Engineer: A lone phenylalanine is the only aromatic residue at this helical site, on a FlgN family protein from Melioribacter.

The target sequence is: MNLENLIESLKRQEKNFSDLLETIRTKKEALLKNDLAKLDKAVDGEQKLLHLIQKEERERKRLTYVFATENSIELTNASIEELLKKMPQLSGQLKSARDSIKSKAAEIIKINSQLTVLVGVSRNLIRDTVTTLLGKGKKSIVNKRV

The starting binder, an 80-residue minibinder, is: MTDREIVEAILAALDYLEFFLEDNPELARQFRRNLYIIYIFFPILLDFADDDDSEEISEAYRRLKSNPAFQRRVAEGRAE

Co-folded model of the target and the binder:
Amino acid sequence: MNLENLIESLKRQEKNFSDLLETIRTKKEALLKNDLAKLDKAVDGEQKLLHLIQKEERERKRLTYVFATENSIELTNASIEELLKKMPQLSGQLKSARDSIKSKAAEIIKINSQLTVLVGVSRNLIRDTVTTLLGKGKKSIVNKRV
Amino acid sequence: MTDREIVEAILAALDYLEFFLEDNPELARQFRRNLYIIYIFFPILLDFADDDDSEEISEAYRRLKSNPAFQRRVAEGRAE
Repeated sequence: MNLENLIESLKRQEKNFSDLLETIRTKKEALLKNDLAKLDKAVDGEQKLLHLIQKEERERKRLTYVFATENSIELTNASIEELLKKMPQLSGQLKSARDSIKSKAAEIIKINSQLTVLVGVSRNLIRDTVTTLLGKGKKSIVNKRV
Repeated sequence: MTDREIVEAILAALDYLEFFLEDNPELARQFRRNLYIIYIFFPILLDFADDDDSEEISEAYRRLKSNPAFQRRVAEGRAE
């Protein structure tokens, strides 16, 4: 019962992360093309998915603790890895979803890190106002950080 | 992109934010939102990481979280 509920929560979250990745890729494209309408739609979808992901993460943590408690397992946090170490027999049911979620979370962090840098540079390159914006950015980068 | 490179890229990009707050409010907003997403997902990644990855990911998160400018921008991105 509670293991099945945990697995279903992980599958919902896997889908949410996939949808978020697709939305972030759309946001990246909109930024590169300076398409403000597309950007606004992507940001709206992103915000809705973040709320859904945070809600599901609270549920996933709760289900992890409930399952561990029912099996007399004490967890230091809601770590799926810690659960798998203490109940290795669960590997066949949980490892695939755990690995998929881990991979997607890492990719979300990676893409957002790239977008963080890209937002500053891409504007200068796209608008071909590079002399003006590059002058501001170049002066700031060199003078402030040296 | 390694975890160290990710952290260094984010910390360097924080310097750009000062100029975007004055000159381009929409890009500044997207920058803060991107940082908020990173802040949400590092703890999630840690909950699913194995021992091989956990120490490096935890160190990367600790470096970001301890930076006052990162914390300020995350708080602003959360509110938006």

Analyst: That residue is the target's Phe17, which the binder's second helix covers. Every structure and binding change here is computed by a model, not measured. Each trial is compared with the reference, the best design so far.

Engineer: The first trial puts isoleucine in place of Phe20, methionine in place of Phe41 and tyrosine in place of Asp47. On the target, Phe20 touches Gly120, Phe41 fills a hydrophobic patch around Phe17, and Asp47 pairs with Arg60. Any predicted binding penalty?

Analyst: Yes, a large one. The model finds no convincing placement for the binder, so there are no new contacts to show which mutation matters.

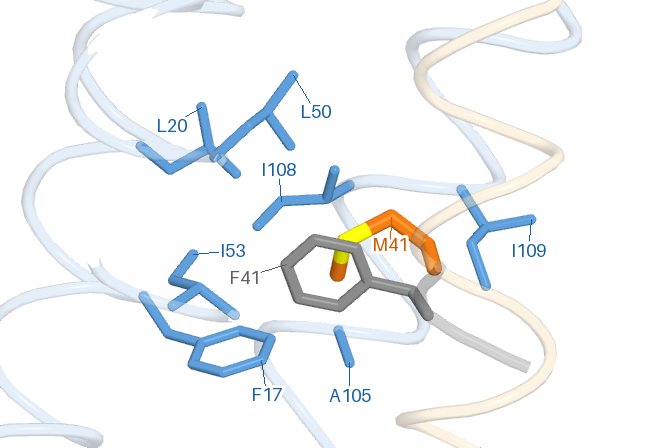
Methionine (orange) in place of the binder's Phe41 (gray), with target residues in blue, including Phe17, Leu20 and Ile109. Throughout, dashed lines are the polar contacts of just the one model drawn; a bond that most other predictions lack is treated as absent in the text.

Engineer: Take tyrosine in place of Asp47 alone. Besides its salt bridge, the aspartate sits near the target's like-charged Glu57 and makes a backbone hydrogen bond to Ile80. My colleague expects poorer binding than the reference. Is that so?

Analyst: Yes, predicted binding is far poorer, again with no reliable pose. Tyrosine cannot form the salt bridge, and its ring may not fit this polar spot.

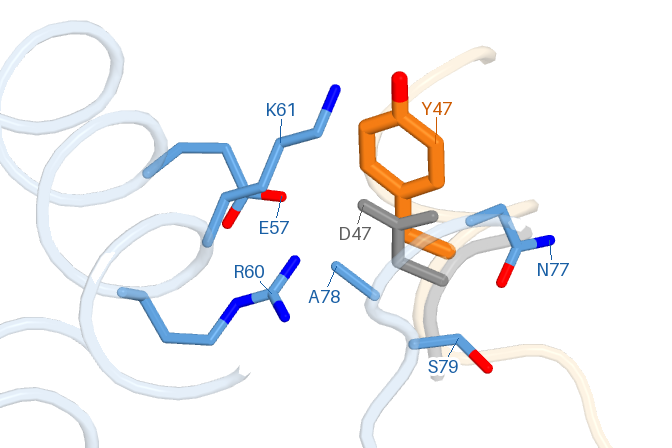
Tyrosine in place of Asp47, near the target's Glu57, Arg60 and Lys61.

Engineer: Now valine in place of Ile10, methionine in place of Phe41 and alanine in place of Gly77. Ile10 grazes the target's Ser113, Phe41 sits in its patch, and Gly77 has no lasting contact. Does this weaken predicted binding?

Analyst: Yes, it does. Val10 settles against Ser113, while Met41 loses the target's Leu20 and Ala105. Thinner packing is a plausible cause, though this trial cannot separate the mutations.

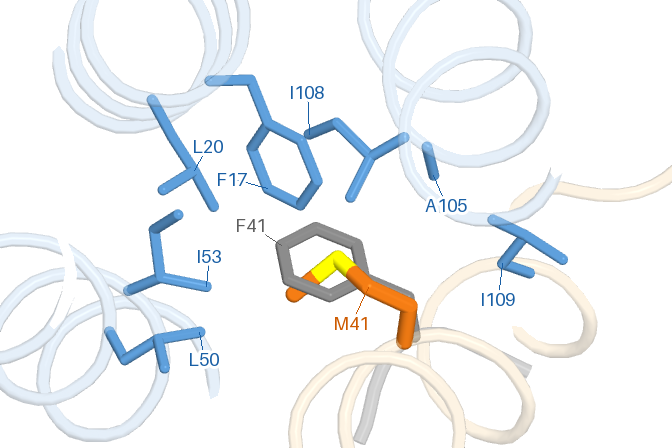
Methionine in place of Phe41, among the target's Phe17, Leu20 and Ala105.

Engineer: Next come tyrosine in place of Asp15, alanine in place of Ile38 and serine in place of Ala49. On the target, Asp15 pairs with Arg145, Ile38 rests on Asn112, and Ala49 brushes Glu81 and Lys102. Will the modelled binder engage more strongly?

Analyst: No, much less strongly. Tyr15 loses the salt bridge, Ala38 scarcely reaches Asn112, and Ser49 changes little. The binder's Asp50 also loses its pairing with the target's Lys102. Lost charge pairs and lost packing could both contribute.

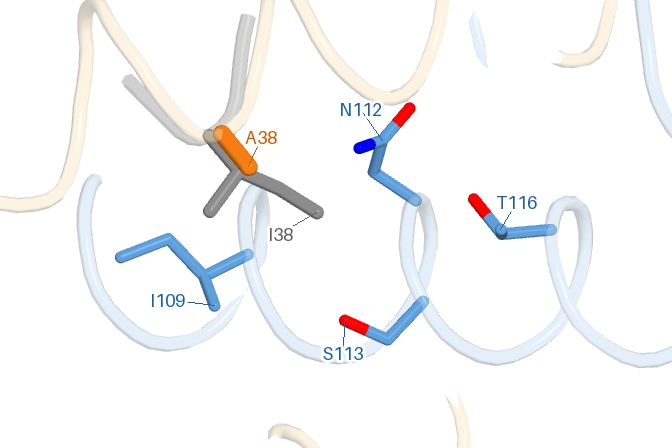
Alanine in place of Ile38, beside the target's Ile109, Asn112 and Ser113.

Engineer: Consider methionine in place of Phe41 by itself. The ring touches the target's Phe17, Leu20, Ile53, Ala105, Ile108 and Ile109. Any penalty in the prediction?

Analyst: Yes, a clear one. Methionine keeps Phe17, Ile108 and Ile109 but lets go of the rest. A flexible chain probably fills this broad hollow less well than a flat ring.

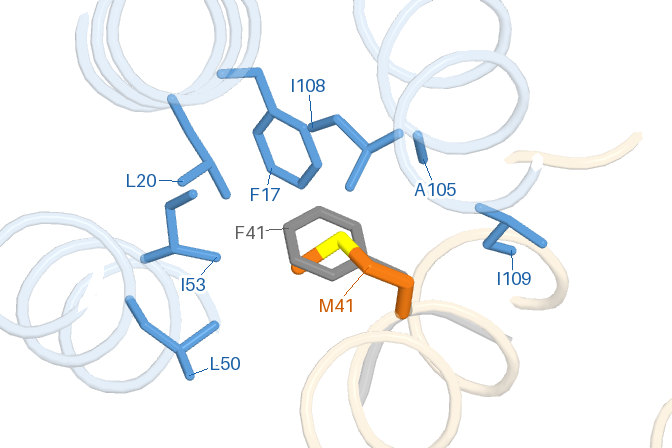
Methionine in place of Phe41, facing the target's Phe17, Ile53 and Ile108.

Engineer: And alanine in place of Gly77 alone? That glycine, in the binder's fourth helix, stays clear of the target. Is my colleague right to expect poorer binding?

Analyst: No, predicted binding is comparable. Alanine generally suits helices, but it makes no contact either, and the reference stays.

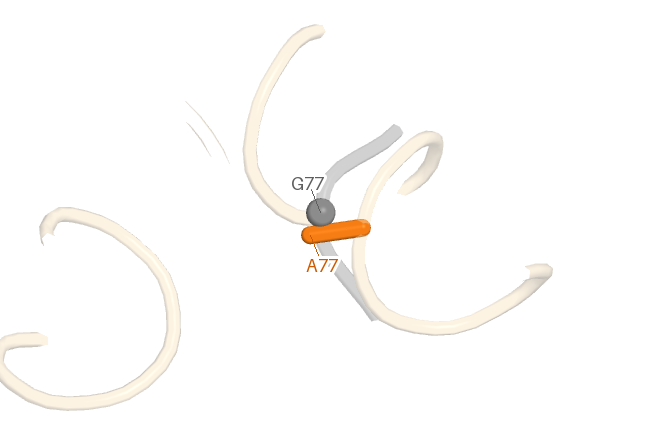
Alanine in place of Gly77, with no target residue close enough to draw.

Engineer: Does phenylalanine in place of Ile38, which lies against the target's Asn112, make a weaker binder in the model?

Analyst: Yes, far weaker. The ring adds the target's Ile109 and Ser113, yet the binder's Arg33 slips off Val43 and its Asp50 off Glu81. Extra bulk may disturb how the helix sits, so touching more residues need not help.

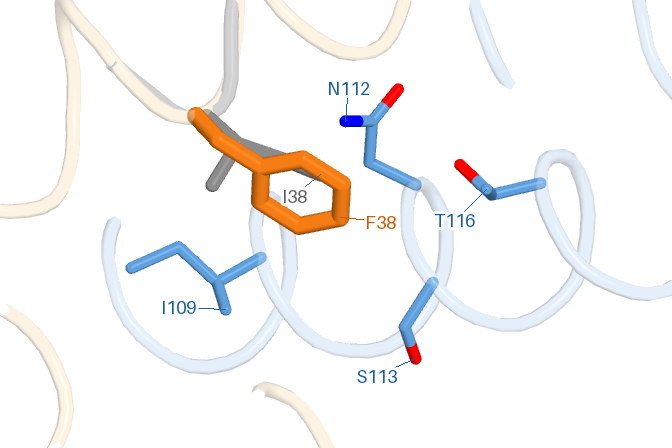
Phenylalanine in place of Ile38, against the target's Ile109, Asn112 and Ser113.

Engineer: Try phenylalanine in place of Ile6, methionine in place of Phe41 and alanine in place of Asp47. On the target, the old residues meet Ile109, the Phe17 patch and Arg60, respectively. Will predicted engagement be stronger?

Analyst: No, far weaker, and the binder shifts. Phe6 moves to the target's Lys110 and Ser113, Met41 covers less of the patch, and Ala47 keeps only the backbone bond to Ile80. The missing salt bridge may compound methionine's cost, but Phe6 could contribute too.

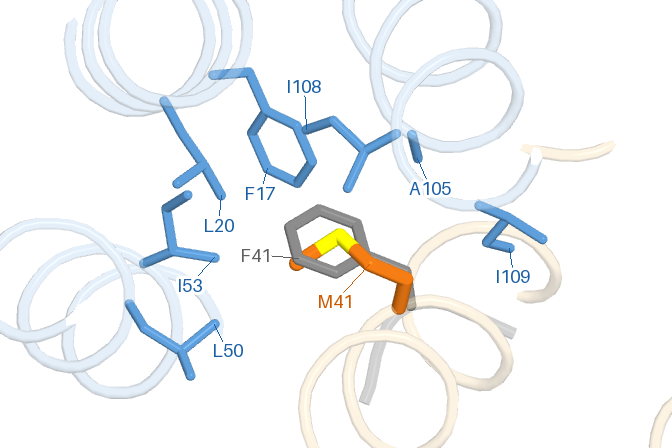
Methionine in place of Phe41, near the target's Phe17, Ile108 and Ile109.

Engineer: Phe19, in the binder's first helix, has no persistent target contact. Any predicted penalty from leucine in place of Phe19?

Analyst: None, and no bonus either. Leucine also stays off the target, which probably explains the indifference.

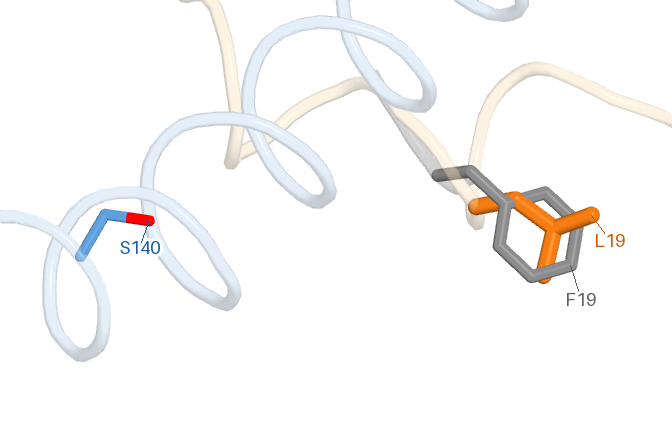
Leucine in place of Phe19, with the target's Ser140 nearby.

Engineer: The binder's Asp23 likewise lacks a stable contact. My colleague thinks tryptophan in place of Asp23 binds more poorly. Do the predictions agree?

Analyst: No, they show comparable binding. Even this large ring finds no steady partner, and the reference is unchanged.

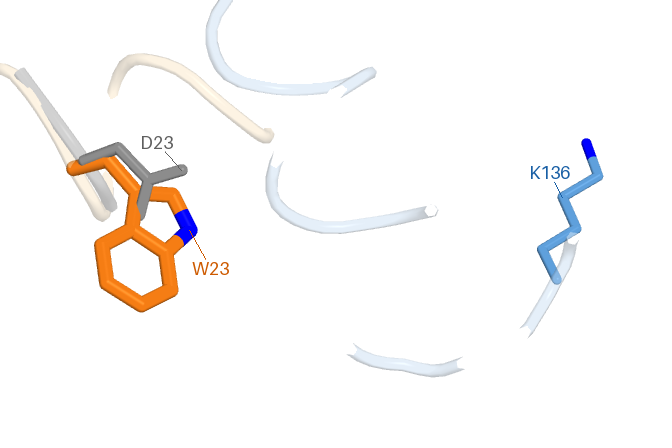
Tryptophan in place of Asp23, with the target's Lys136 nearby.

Engineer: Now asparagine in place of Tyr16, proline in place of Glu26 and threonine in place of Ile37. On the target, Tyr16 skims Ile141, Glu26 skims Leu39, and Ile37 contacts Glu46, Leu50 and Asn112. Is the binder predicted to be weaker?

Analyst: No, stronger, and all three mutations enter the reference. Asn16 forms a backbone hydrogen bond with the target's Arg123, and Pro26 rests on its Leu36. Thr37 keeps Leu50 and Asn112 while hydrogen bonding to Glu46, which loses its salt bridge to the binder's Arg33. Threonine's hydroxyl and methyl plausibly suit this mixed surface, but no mutation can take sole credit.

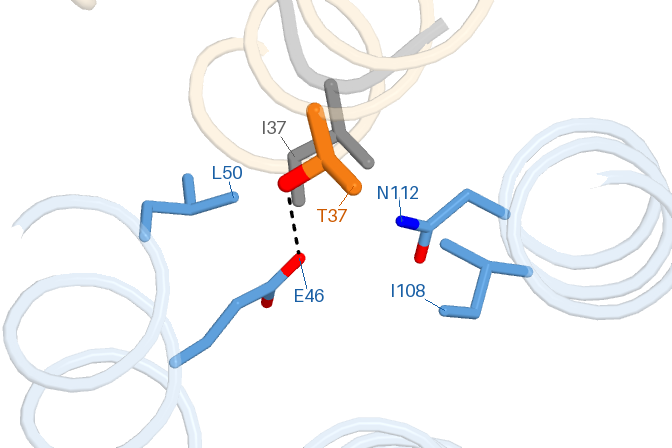
Threonine in place of Ile37, beside the target's Glu46, Leu50 and Asn112.

Engineer: In this reference, Asp47 pairs with the target's Arg60 and Lys61 and has backbone hydrogen bonds with Ser79 and Ile80. Will leucine in place of Asp47 strengthen predicted engagement?

Analyst: No, it weakens greatly, and no trustworthy pose emerges. Leucine, like tyrosine and alanine, lacks the negative charge, so the salt bridges appear to outweigh any repulsion from Glu57.

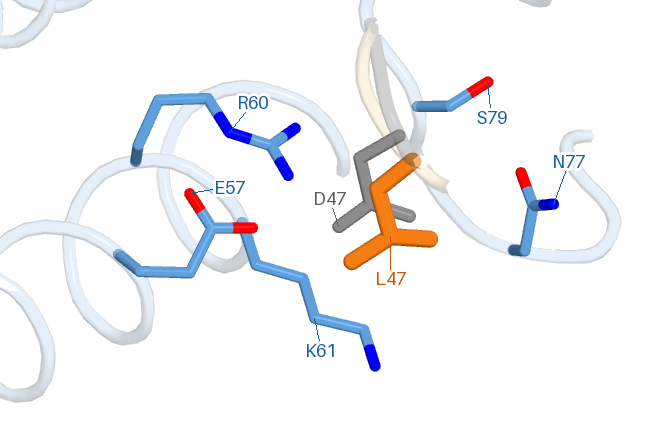
Leucine in place of Asp47, near the target's Arg60, Lys61 and Ser79.

Engineer: Any modelled penalty from methionine in place of Pro26, which leans on the target's Leu36?

Analyst: None, nor any gain. Methionine keeps that contact and reaches the target's Asp40, suggesting that proline's ring is not essential. Pro26 stays.

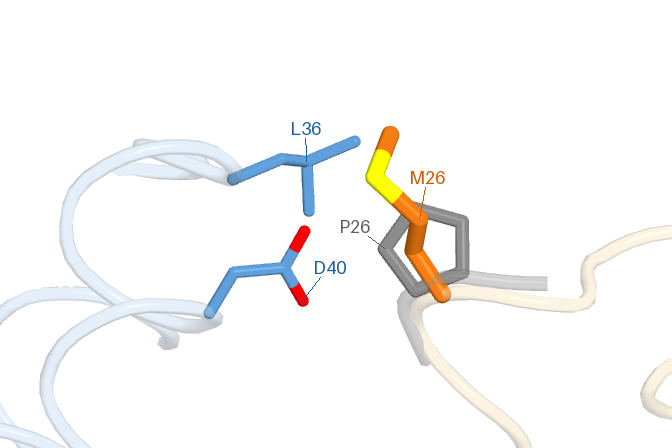
Methionine in place of Pro26, by the target's Leu36 and Asp40.

Engineer: The binder's Tyr36 now lies on the target's Leu50. Is it true, as my colleague suspects, that leucine in place of Tyr36 binds more poorly?

Analyst: No, it is predicted to bind more strongly and joins the reference. Leucine keeps Leu50, and the binder's Ile40 now reaches it too. A smaller aliphatic side chain may let the helices nestle closer.

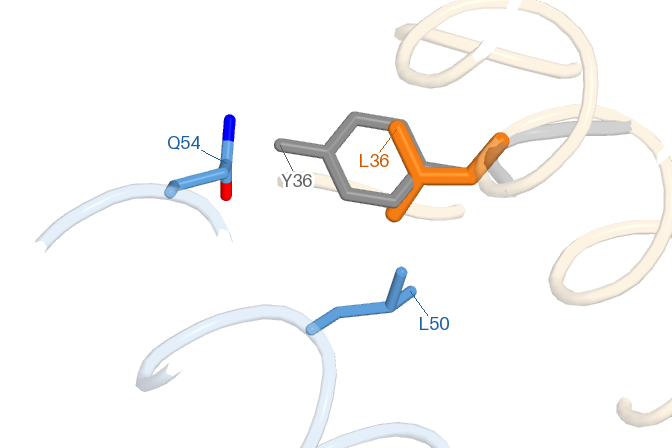
Leucine in place of Tyr36, near the target's Leu50 and Gln54.

Engineer: The binder's Leu17 touches the target's Val119, Gly120 and Arg123. Does serine in place of Leu17 weaken computed binding?

Analyst: No, it is about the same, so leucine stays. Serine gives up those contacts, but the binder's Phe31 picks up Val119 and its Ala13 meets Thr116, which may compensate.

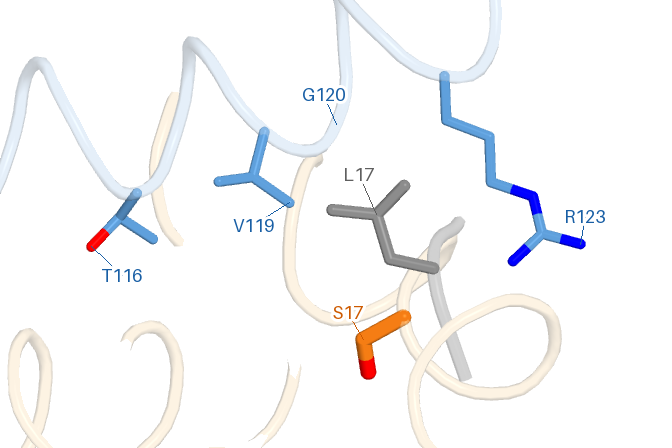
Serine in place of Leu17, opposite the target's Val119, Gly120 and Arg123.

Engineer: Take valine in place of Ile10, isoleucine in place of Phe20 and methionine in place of Phe41. On the target, Ile10 grazes Ser113 and Thr116, Phe20 covers Val119 and Arg123, and Phe41's patch now includes Leu50. Will the binder engage more strongly in the model?

Analyst: No, less strongly. Val10 meets Ser113, Ile20 loses Arg123, and Met41 loses Leu50. The drop fits methionine's earlier cost, although the other mutations may share in it.

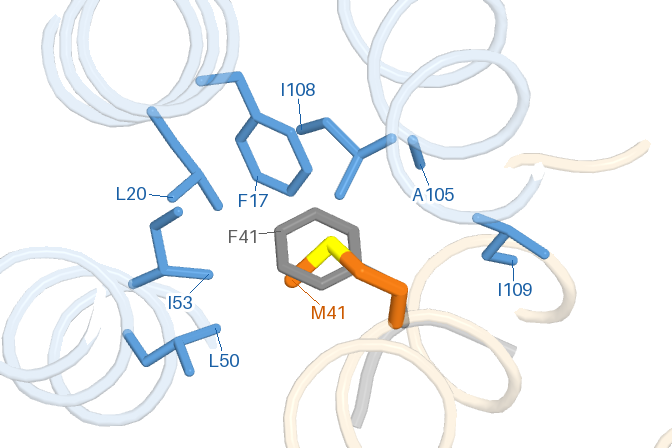
Methionine in place of Phe41, among the target's Phe17, Leu50 and Ile53.

Engineer: What about glycine in place of Met1, threonine in place of Ile10 and leucine in place of Phe41? Met1 brushes the target's Gln114, Ile10 brushes Ser113 and Thr116, and Phe41 spans the patch. Any predicted penalty?

Analyst: Yes, a large one. Gly1 and Thr10 have no lasting contacts, and Leu41 misses the target's Leu20, Ile53 and Ala105. Leucine probably underfills the hollow, though its effect is not isolated.

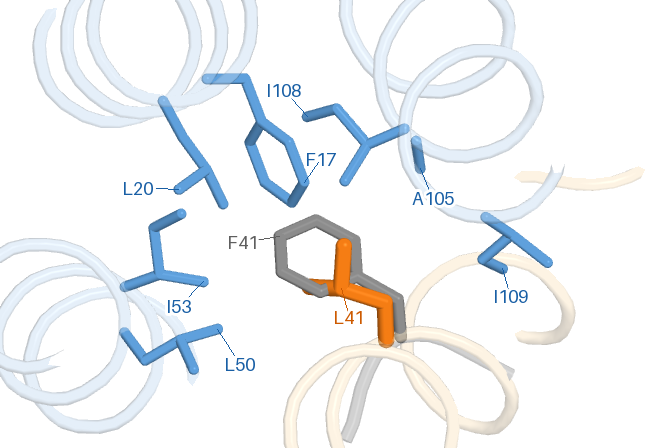
Leucine in place of Phe41, facing the target's Phe17, Leu20 and Ile53.

Engineer: Which design is best overall?

Analyst: The one carrying Asn16, Pro26, Leu36 and Thr37, which has a confidently modelled interface and better predicted binding than the start.

Its sequence is: MTDREIVEAILAALDNLEFFLEDNPPLARQFRRNLLTIYIFFPILLDFADDDDSEEISEAYRRLKSNPAFQRRVAEGRAE

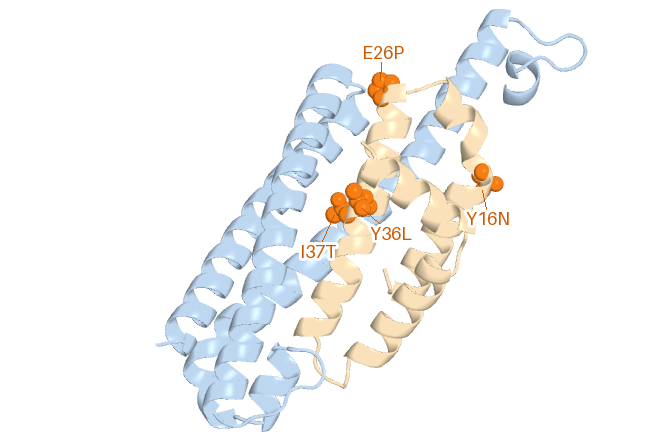
The final complex, target pale blue and binder pale orange, with side chains that differ from the start as orange spheres.

Engineer: So what does this target want from a binder?

Analyst: The predictions favor a helix with hydrophobic side chains along its face and acidic ones at its end. Binder position 41 prefers phenylalanine for the hollow around the target's Phe17, and position 47 needs aspartate's charge beside Arg60 and Lys61. Position 38 does best with medium-sized isoleucine against Asn112, and position 36 with leucine on Leu50. Threonine at 37 suits Glu46, though its benefit appears only together with Asn16 and Pro26.

The binder's Ile44, Leu45 and Phe48 extend the packing, while Asp50, Asp51 and Asp53 pair with target lysines, but none is varied here. Positions 17, 19, 23, 26 and 77 tolerate the mutations tried. The predictions argue against an uncharged residue at 47, a smaller or more flexible one at 41, and aromatic bulk at 38.